# Reshaping a nanobody against a DUF1330 protein

## The starting design

We begin with a 118-residue nanobody, modelled against one face of a DUF1330 domain-containing protein from Pseudomonadota.

Target: MTAFYIGQHEIDDEAAFADYLKQTRPFIEKHGGRYLTKAGTHEMLEGPRPSRVVVVEFPSKRAIKDWYNDPGYRPLIAKRHAAARSVMIAVEGQ

Starting nanobody: QVQLQESGGGLVQAGGSLRLSCAASGSTFIILAFGWYRQAPGKEREFVAAITRDGDAIYADSVKGRFTISRDNAKNTVYLQMNSLKPEDTAVYYCAVRLLGPGQRLYWGQGTQVTVSS

Co-folded model of the target and the binder:
């Protein structure tokens, strides 16, 4: 069952966060992730506005967890925390 | 609420070493990551290093191989071992913590001055 990673970020350090995204992309792709949304195009219907919204389709929720726990990705989590406040969600598709 | 106490700054000759410490204290909290930033006169604050709760660390390119970040989870303390210091490393160094919880608040220390003489 396909699954979706949804990331919402409030960026405190734009340069560090941009670097985080660049280095993170190969790990997402390694685990079968495909980016579904165009960066910077989100519009708020209600609620507080995040700086960045990312939606990525994965083959399964397990694949999302395998990406998150990849030893090569793990150090990038430190940079993300230094650069942004994040809400990161894994949800199953239909 | 968390309070951060930095120490270990000072004056050192180029090629020398310093070890910075930052202890987090306060009410019950979970730290997602510790970070070190620095700000030189007339420059923007820049990322130096960060470490997750599990010990996974990352560094700015300008300090890789010279600086080592580590943490002692029992003491809620982060360290920055700075070796092979250069005049370009002169800055106020700030400890920061990202907490687990609503808003994932980022807390900053007061900073500690590091001066590297040529």
């Amino acid at each position: 069952m396909t699954a979706f990673y949804i990331g919402q970020h409030e960026i405190d350090d734009e340069a560090a966060f941009a670097d985080y995204l660049k280095q993170t992309r190969p790990f997402i792709e390694k685990h079968g992730g495909r980016y579904l949304t165009k960066a910077g195009t989100h519009e708020m219907l209600e609620g507080p506005r995040p700086s960045r919204v990312v939606v990525v389709e994965f083959p399964s929720k397990r694949a999302i967890k395998d990406w998150y726990n990849d030893p090569g990705y793990r150090p990038l989590i430190a940079k993300r925390h230094a650069a942004a406040r994040s809400v990161m969600i894994a949800v199953e598709g239909q | 609420q968390v309070q951060l106490q930095e120490s270990g700054g000072g004056l050192v000759q180029a090629g020398g070493s310093l070890r910075l410490s930052c202890a987090a204290s306060g009410s019950t909290f979970i730290i997602l990551a510790f970070g070190w930033y620095r700000q030189a006169p007339g420059k923007e604050r820049e990322f130096v290093a960060a470490i997750t709760r599990d010990g996974d660390a990352i560094y700015a390119d300008s300090v890789k191989g010279r600086f080592t970040i580590s943490r002692d989870n029992a003491k809620n303390t982060v360290y920055l071992q700075m070796n092979s210091l250069k005049p370009e490393d002169t800055a106020v160094y700030y400890c920061a913590v990202r907490l687990l919880g609503p808003g994932q608040r980022l807390y900053w220390g007061q900073g500690t001055q590091v001066t590297v003489s040529s």

Residues are numbered sequentially along each chain, without an antibody numbering scheme. All structures and binding effects here are predicted by computation; none is measured.

The nanobody lies along a helical stretch of the target, R74 to A83, and the strand that follows. Its CDR2 covers the start of that stretch, with D54 and D56 forming salt bridges to target R74. Framework residues Y37 and F47 meet target A82, while CDR1 rests against target H81. From CDR3, R98 reaches target D12 and Q104 meets the strand.

Each variant is built on the running best and compared with it. Every swap is in the nanobody.

## L106K

Our first variant, L106K in CDR3, is predicted to bind more tightly. The leucine only grazes target D12, whereas lysine hydrogen-bonds to the backbone of target A82. That bond plausibly outweighs two losses in the nanobody: Y37's packing against A82 and R98's hydrogen bond to target A84. We carry K106 forward.

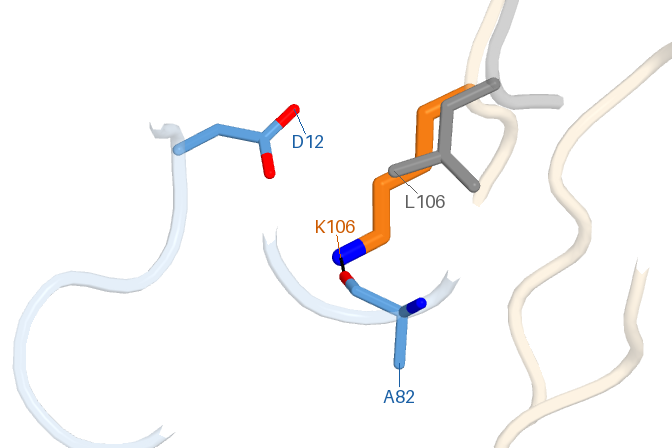
L106K beside target D12 and A82, with the old side chain gray, the new one orange and target residues blue. Only one of the repeated predictions is pictured each time, with dashes for its possible hydrogen bonds; only those that persist from model to model count as bonds in the text.

## L32Y and A57L

Combining L32Y in CDR1 with A57L in CDR2 gives a variant predicted to bind far more weakly. Originally, L32 leans on target H81 and A57 just brushes target P75; afterwards, the nanobody cannot be placed reliably. Both side chains grow, so crowding is possible, but we cannot single out either swap.

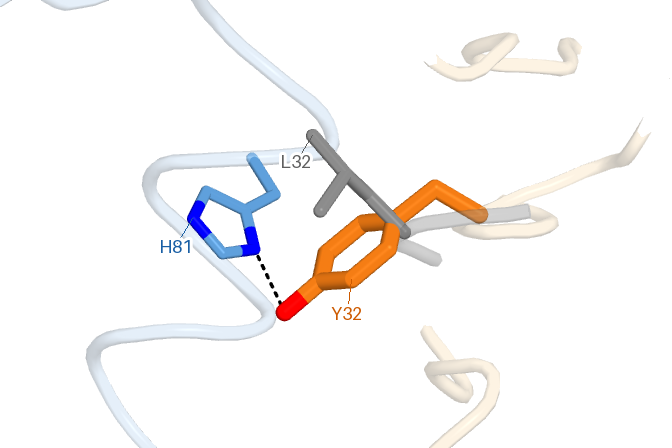
L32Y with target H81.

## A33Q

With A33Q in CDR1, the nanobody is predicted to bind much more weakly. The alanine sits against target H81, and with glutamine no dependable binding arrangement emerges. Perhaps this spot lacks room for so long a side chain.

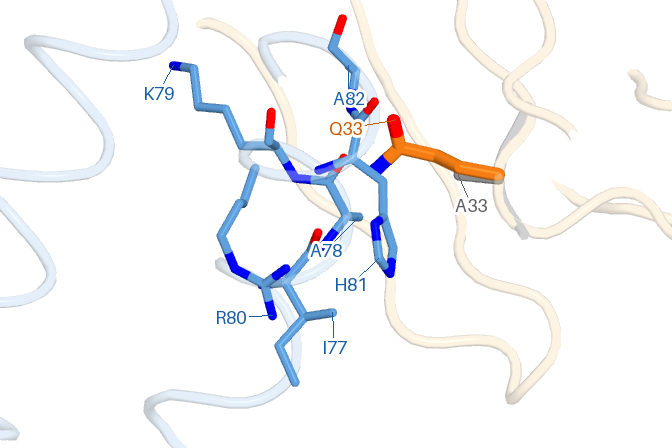
A33Q, with the variant laid onto the earlier design's pose, beside target residues I77 to A82.

## R98M

R98M, in CDR3, is also predicted to bind far more weakly. The arginine forms a salt bridge with target D12, hydrogen-bonds to the H81 backbone and lies against H81, A84 and R85. Methionine is long but lacks the charge and hydrogen-bond donors, which may be why the variant's position on the target becomes uncertain.

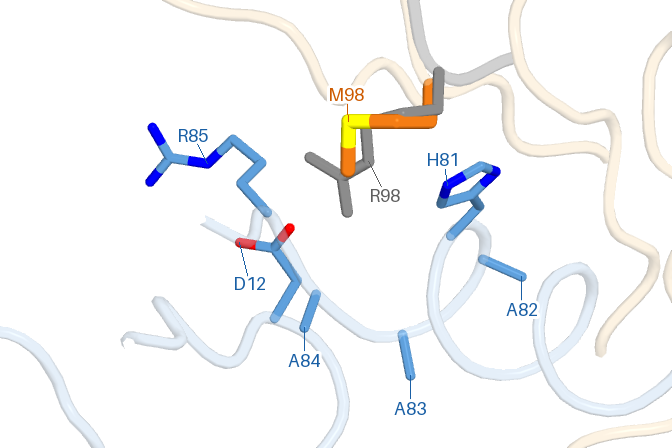
R98M with target D12 and H81 to R85.

## A33T and I58D

Next come A33T in CDR1 and I58D in CDR2, and the pair is predicted to bind far more tightly. Threonine, shorter than glutamine, keeps the contact with target H81 and adds a hydrogen bond to it. Aspartate gives up isoleucine's contacts with target L76 and A78, stays against P75 and K79, and forms a salt bridge with K79.

Elsewhere, the nanobody's F47 gains contact with target A16, and its R98 stops resting on H81. Both new polar interactions look useful, though we cannot divide the credit. Both swaps join the running best.

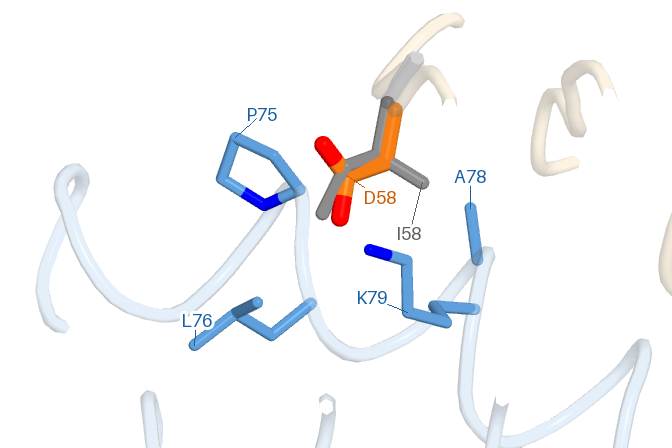
I58D with target P75, L76, A78 and K79.

## L32E and A57T

The variant with L32E and A57T is predicted to bind much more weakly. Glutamate still touches target H81, threonine skims target P75 and A78 as alanine does, and the nanobody's D58 loses contact with P75. These modest changes do not explain so large a drop.

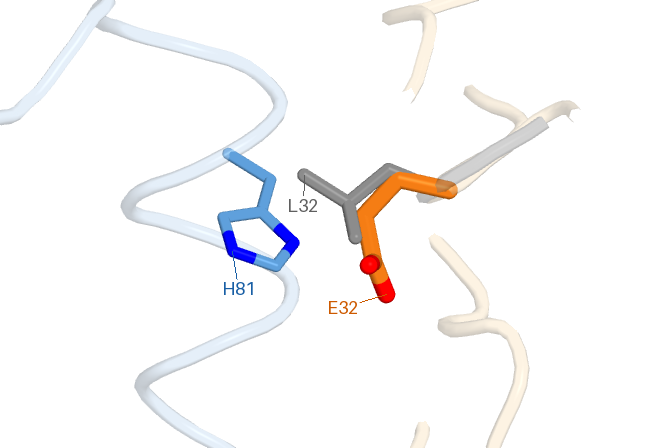
L32E with target H81.

## L32G

L32G alone is predicted to bind more tightly. Glycine gives up leucine's contact with target H81, but the nanobody's R98 settles against H81 again and its Y59 gains a backbone hydrogen bond to target K79. Framework D61 also approaches the like-charged target D19. Removing the side chain may let the whole nanobody seat better, and G32 stays in the running best.

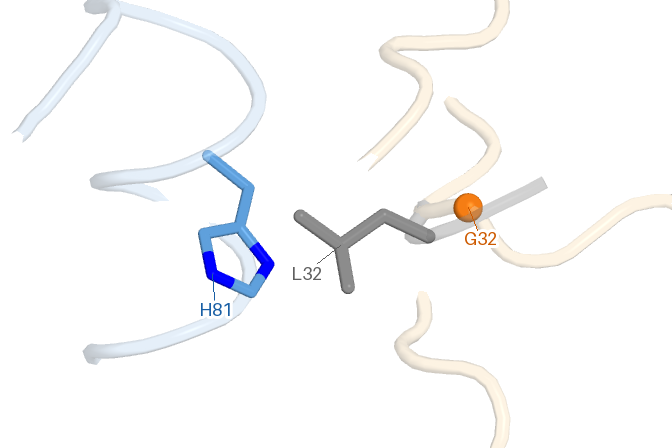
L32G with target H81.

## G103P

G103P, in CDR3, is predicted to bind about as tightly as the running best. Glycine and proline both make only glancing contact with target R85, and the loop apparently tolerates the stiffer backbone. We keep glycine.

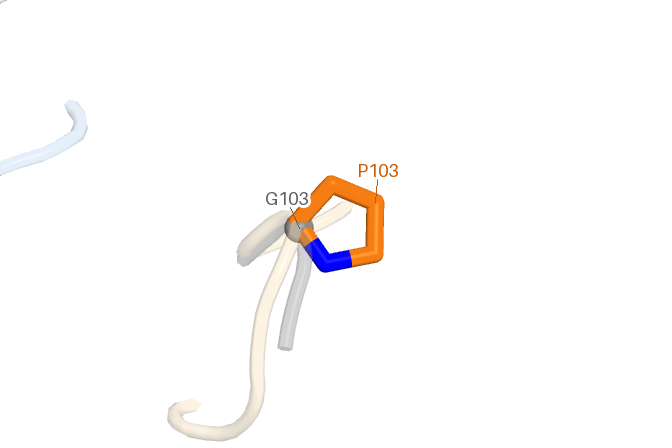
G103P, with no target residue near enough to draw.

## R98T

For R98T, the prediction is much weaker binding. Threonine retains the hydrogen bond to the target's H81 backbone but loses the D12 salt bridge, the hydrogen bond to A84 and the packing along H81, A84 and R85. The nanobody's Y59 also loses its bond to target K79. Y37 regains packing against target A82, but that apparently cannot replace arginine's reach and charge.

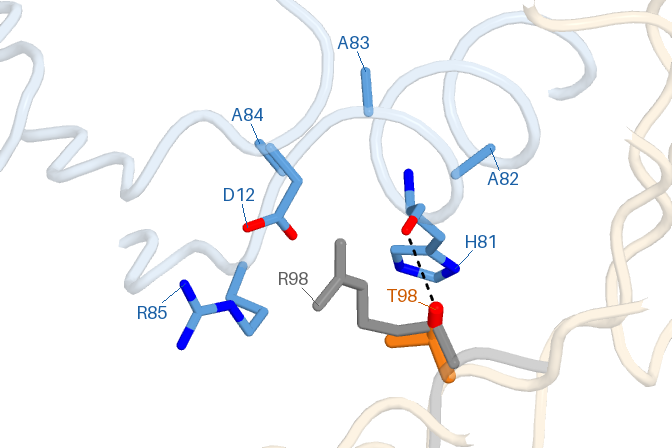
R98T with target D12 and H81 to R85.

## D56Y and R98Y

Together, D56Y in CDR2 and R98Y are predicted to make the nanobody bind far more weakly. Y56 lies against target R74 and P75 without the aspartate's salt bridge, while Y98 keeps only the packing against target H81. The nanobody's Q104 also stops resting on target R85. Aromatic surface seems a poor substitute for charge pairing here, although the two effects are entangled.

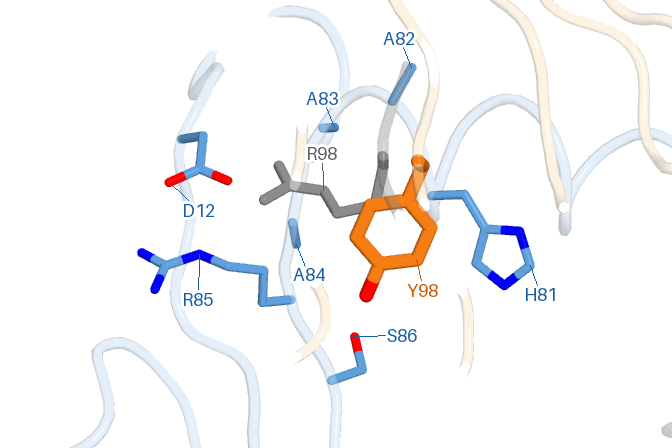
R98Y with target D12 and H81 to S86.

## R105E

Reversing a CDR3 charge with R105E leaves predicted binding essentially unchanged. Neither side chain makes lasting contact with the target, which probably explains the indifference. Arginine stays.

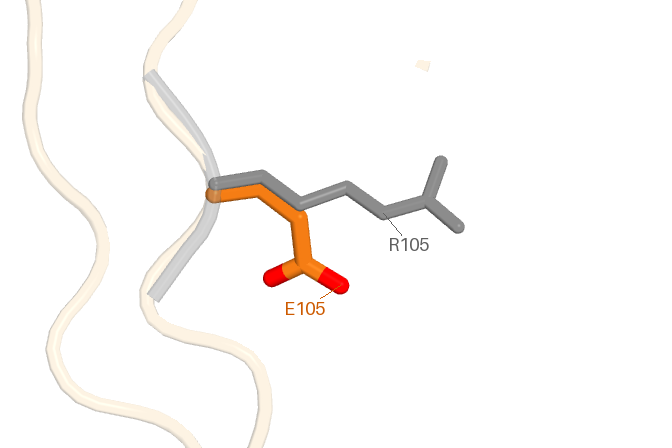
R105E, with no target residue close enough to show.

## Q104E

One position earlier, Q104E is predicted to bind more weakly. Glutamine lies against target R85 and hydrogen-bonds to the S86 backbone. Glutamate loses both, making a backbone hydrogen bond with R85 instead, and the nanobody's R98 loses its packing against R85. No salt bridge appears, so an acid near an arginine is no guarantee of pairing.

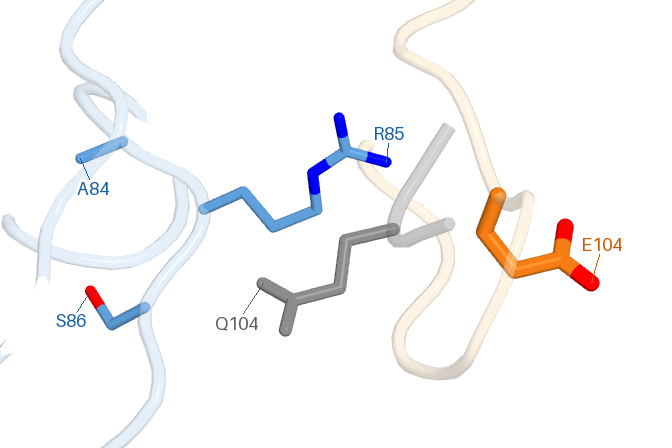
Q104E with target A84, R85 and S86.

## L100Q

L100Q, also in CDR3, is predicted to bind about equally well. Both residues rest against target H81, and glutamine adds a hydrogen bond to it. That bond may only repay the cost of taking a polar group out of water. Leucine remains.

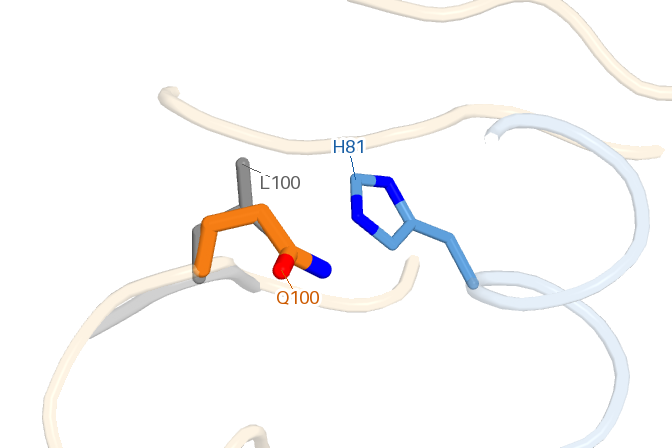
L100Q with target H81.

## T33I and D56Y

When T33I accompanies D56Y, the variant is predicted to bind much more weakly. Isoleucine preserves the contacts with target A78 and H81 but cannot make threonine's hydrogen bond. Tyrosine again trades the salt bridge with target R74 for packing against R74 and P75. Either lost polar interaction could matter, since neither swap is tried alone.

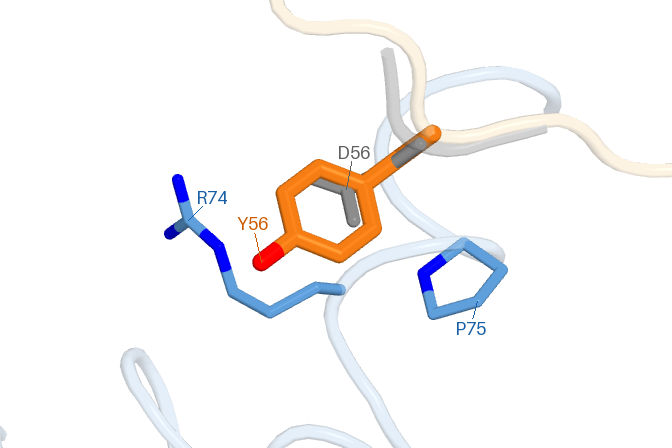
D56Y with target R74 and P75.

## G103S

Predicted binding hardly moves with G103S. Serine, like glycine, only brushes target R85, suggesting that this position contributes little. The running best is unchanged.

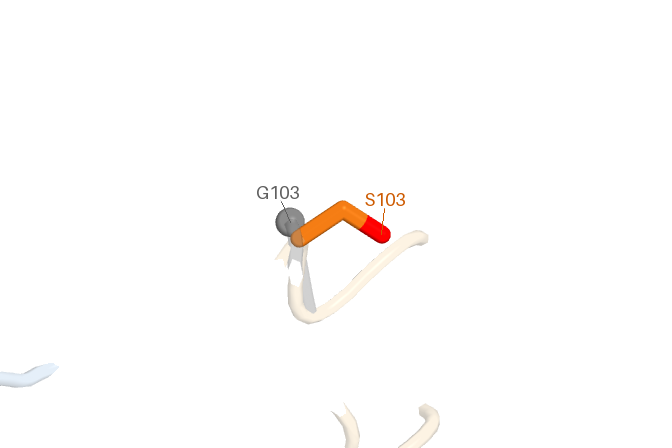
G103S, with no target residue within drawing range.

## A50V

A50V, in CDR2, is predicted to bind far more weakly. Valine still touches target A78, but the framework suffers: Y37 loses its hydrogen bond to the target's A82 backbone, and F47 loses contact with target A16 and K79. The extra methyl groups may wedge the surfaces apart.

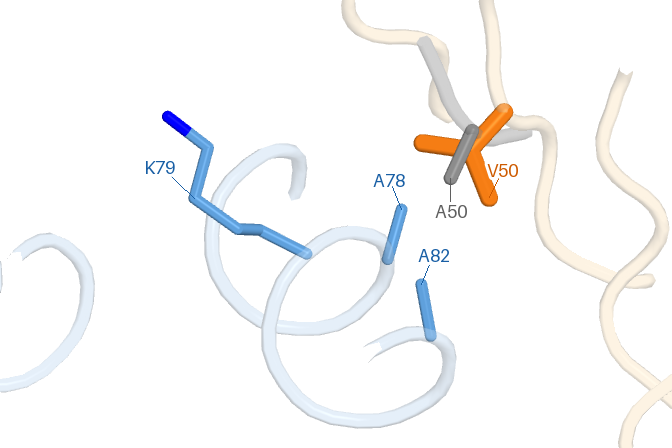
A50V with target A78, K79 and A82.

## D54P and Q104D

With D54P in CDR2 and Q104D in CDR3, we have a variant predicted to bind much more weakly. Proline gives up a salt bridge with target R74, and aspartate stays against target R85 but loses the bond to S86. The nanobody's Y37 gains a hydrogen bond to target D13, while Y59 loses its bond to K79. The lost polar links are plausible causes, but their shares are unknown.

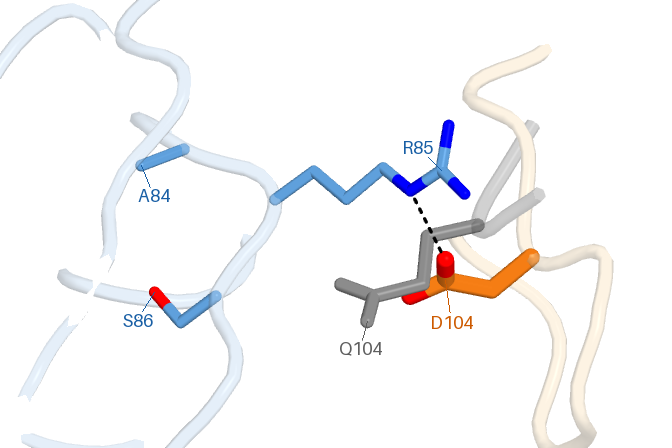
Q104D with target A84, R85 and S86.

## The resulting design

The best design overall carries L32G, A33T, I58D and L106K. It is predicted to bind far more tightly than the starting nanobody, with a confidently modelled interface.

Final nanobody: QVQLQESGGGLVQAGGSLRLSCAASGSTFIIGTFGWYRQAPGKEREFVAAITRDGDADYADSVKGRFTISRDNAKNTVYLQMNSLKPEDTAVYYCAVRLLGPGQRKYWGQGTQVTVSS

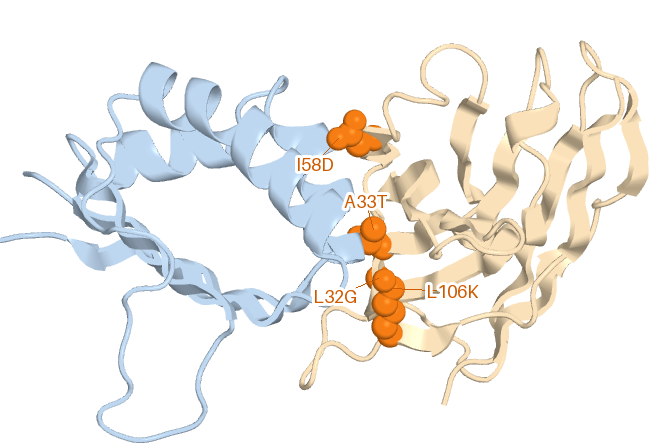
The final complex, with the target pale blue, the nanobody pale orange and side chains that differ from the start as orange spheres.

## What this target wants

The predictions favor charges that find specific partners. The clearest case is arginine at nanobody position 98, which reaches target D12 and the backbone of H81 and A84. Aspartates at 54 and 56 pair with target R74, and another at 58 pairs with K79, although the evidence for those three comes from double swaps.

Close to the helix, the models favor small side chains: glycine at nanobody position 32, alanine at 50, and threonine at 33, where it hydrogen-bonds to target H81. Nanobody Y37 and F47, never varied, supply framework contacts. Lysine at 106 and glutamine at 104 are favored, with hydrogen bonds to the target backbone at A82 and S86 respectively. Positions 100, 103 and 105 tolerate the swaps tried.

The predictions argue against adding bulk at 50, a long side chain at 33, an acid at 104, and trading the salt bridges for uncharged packing.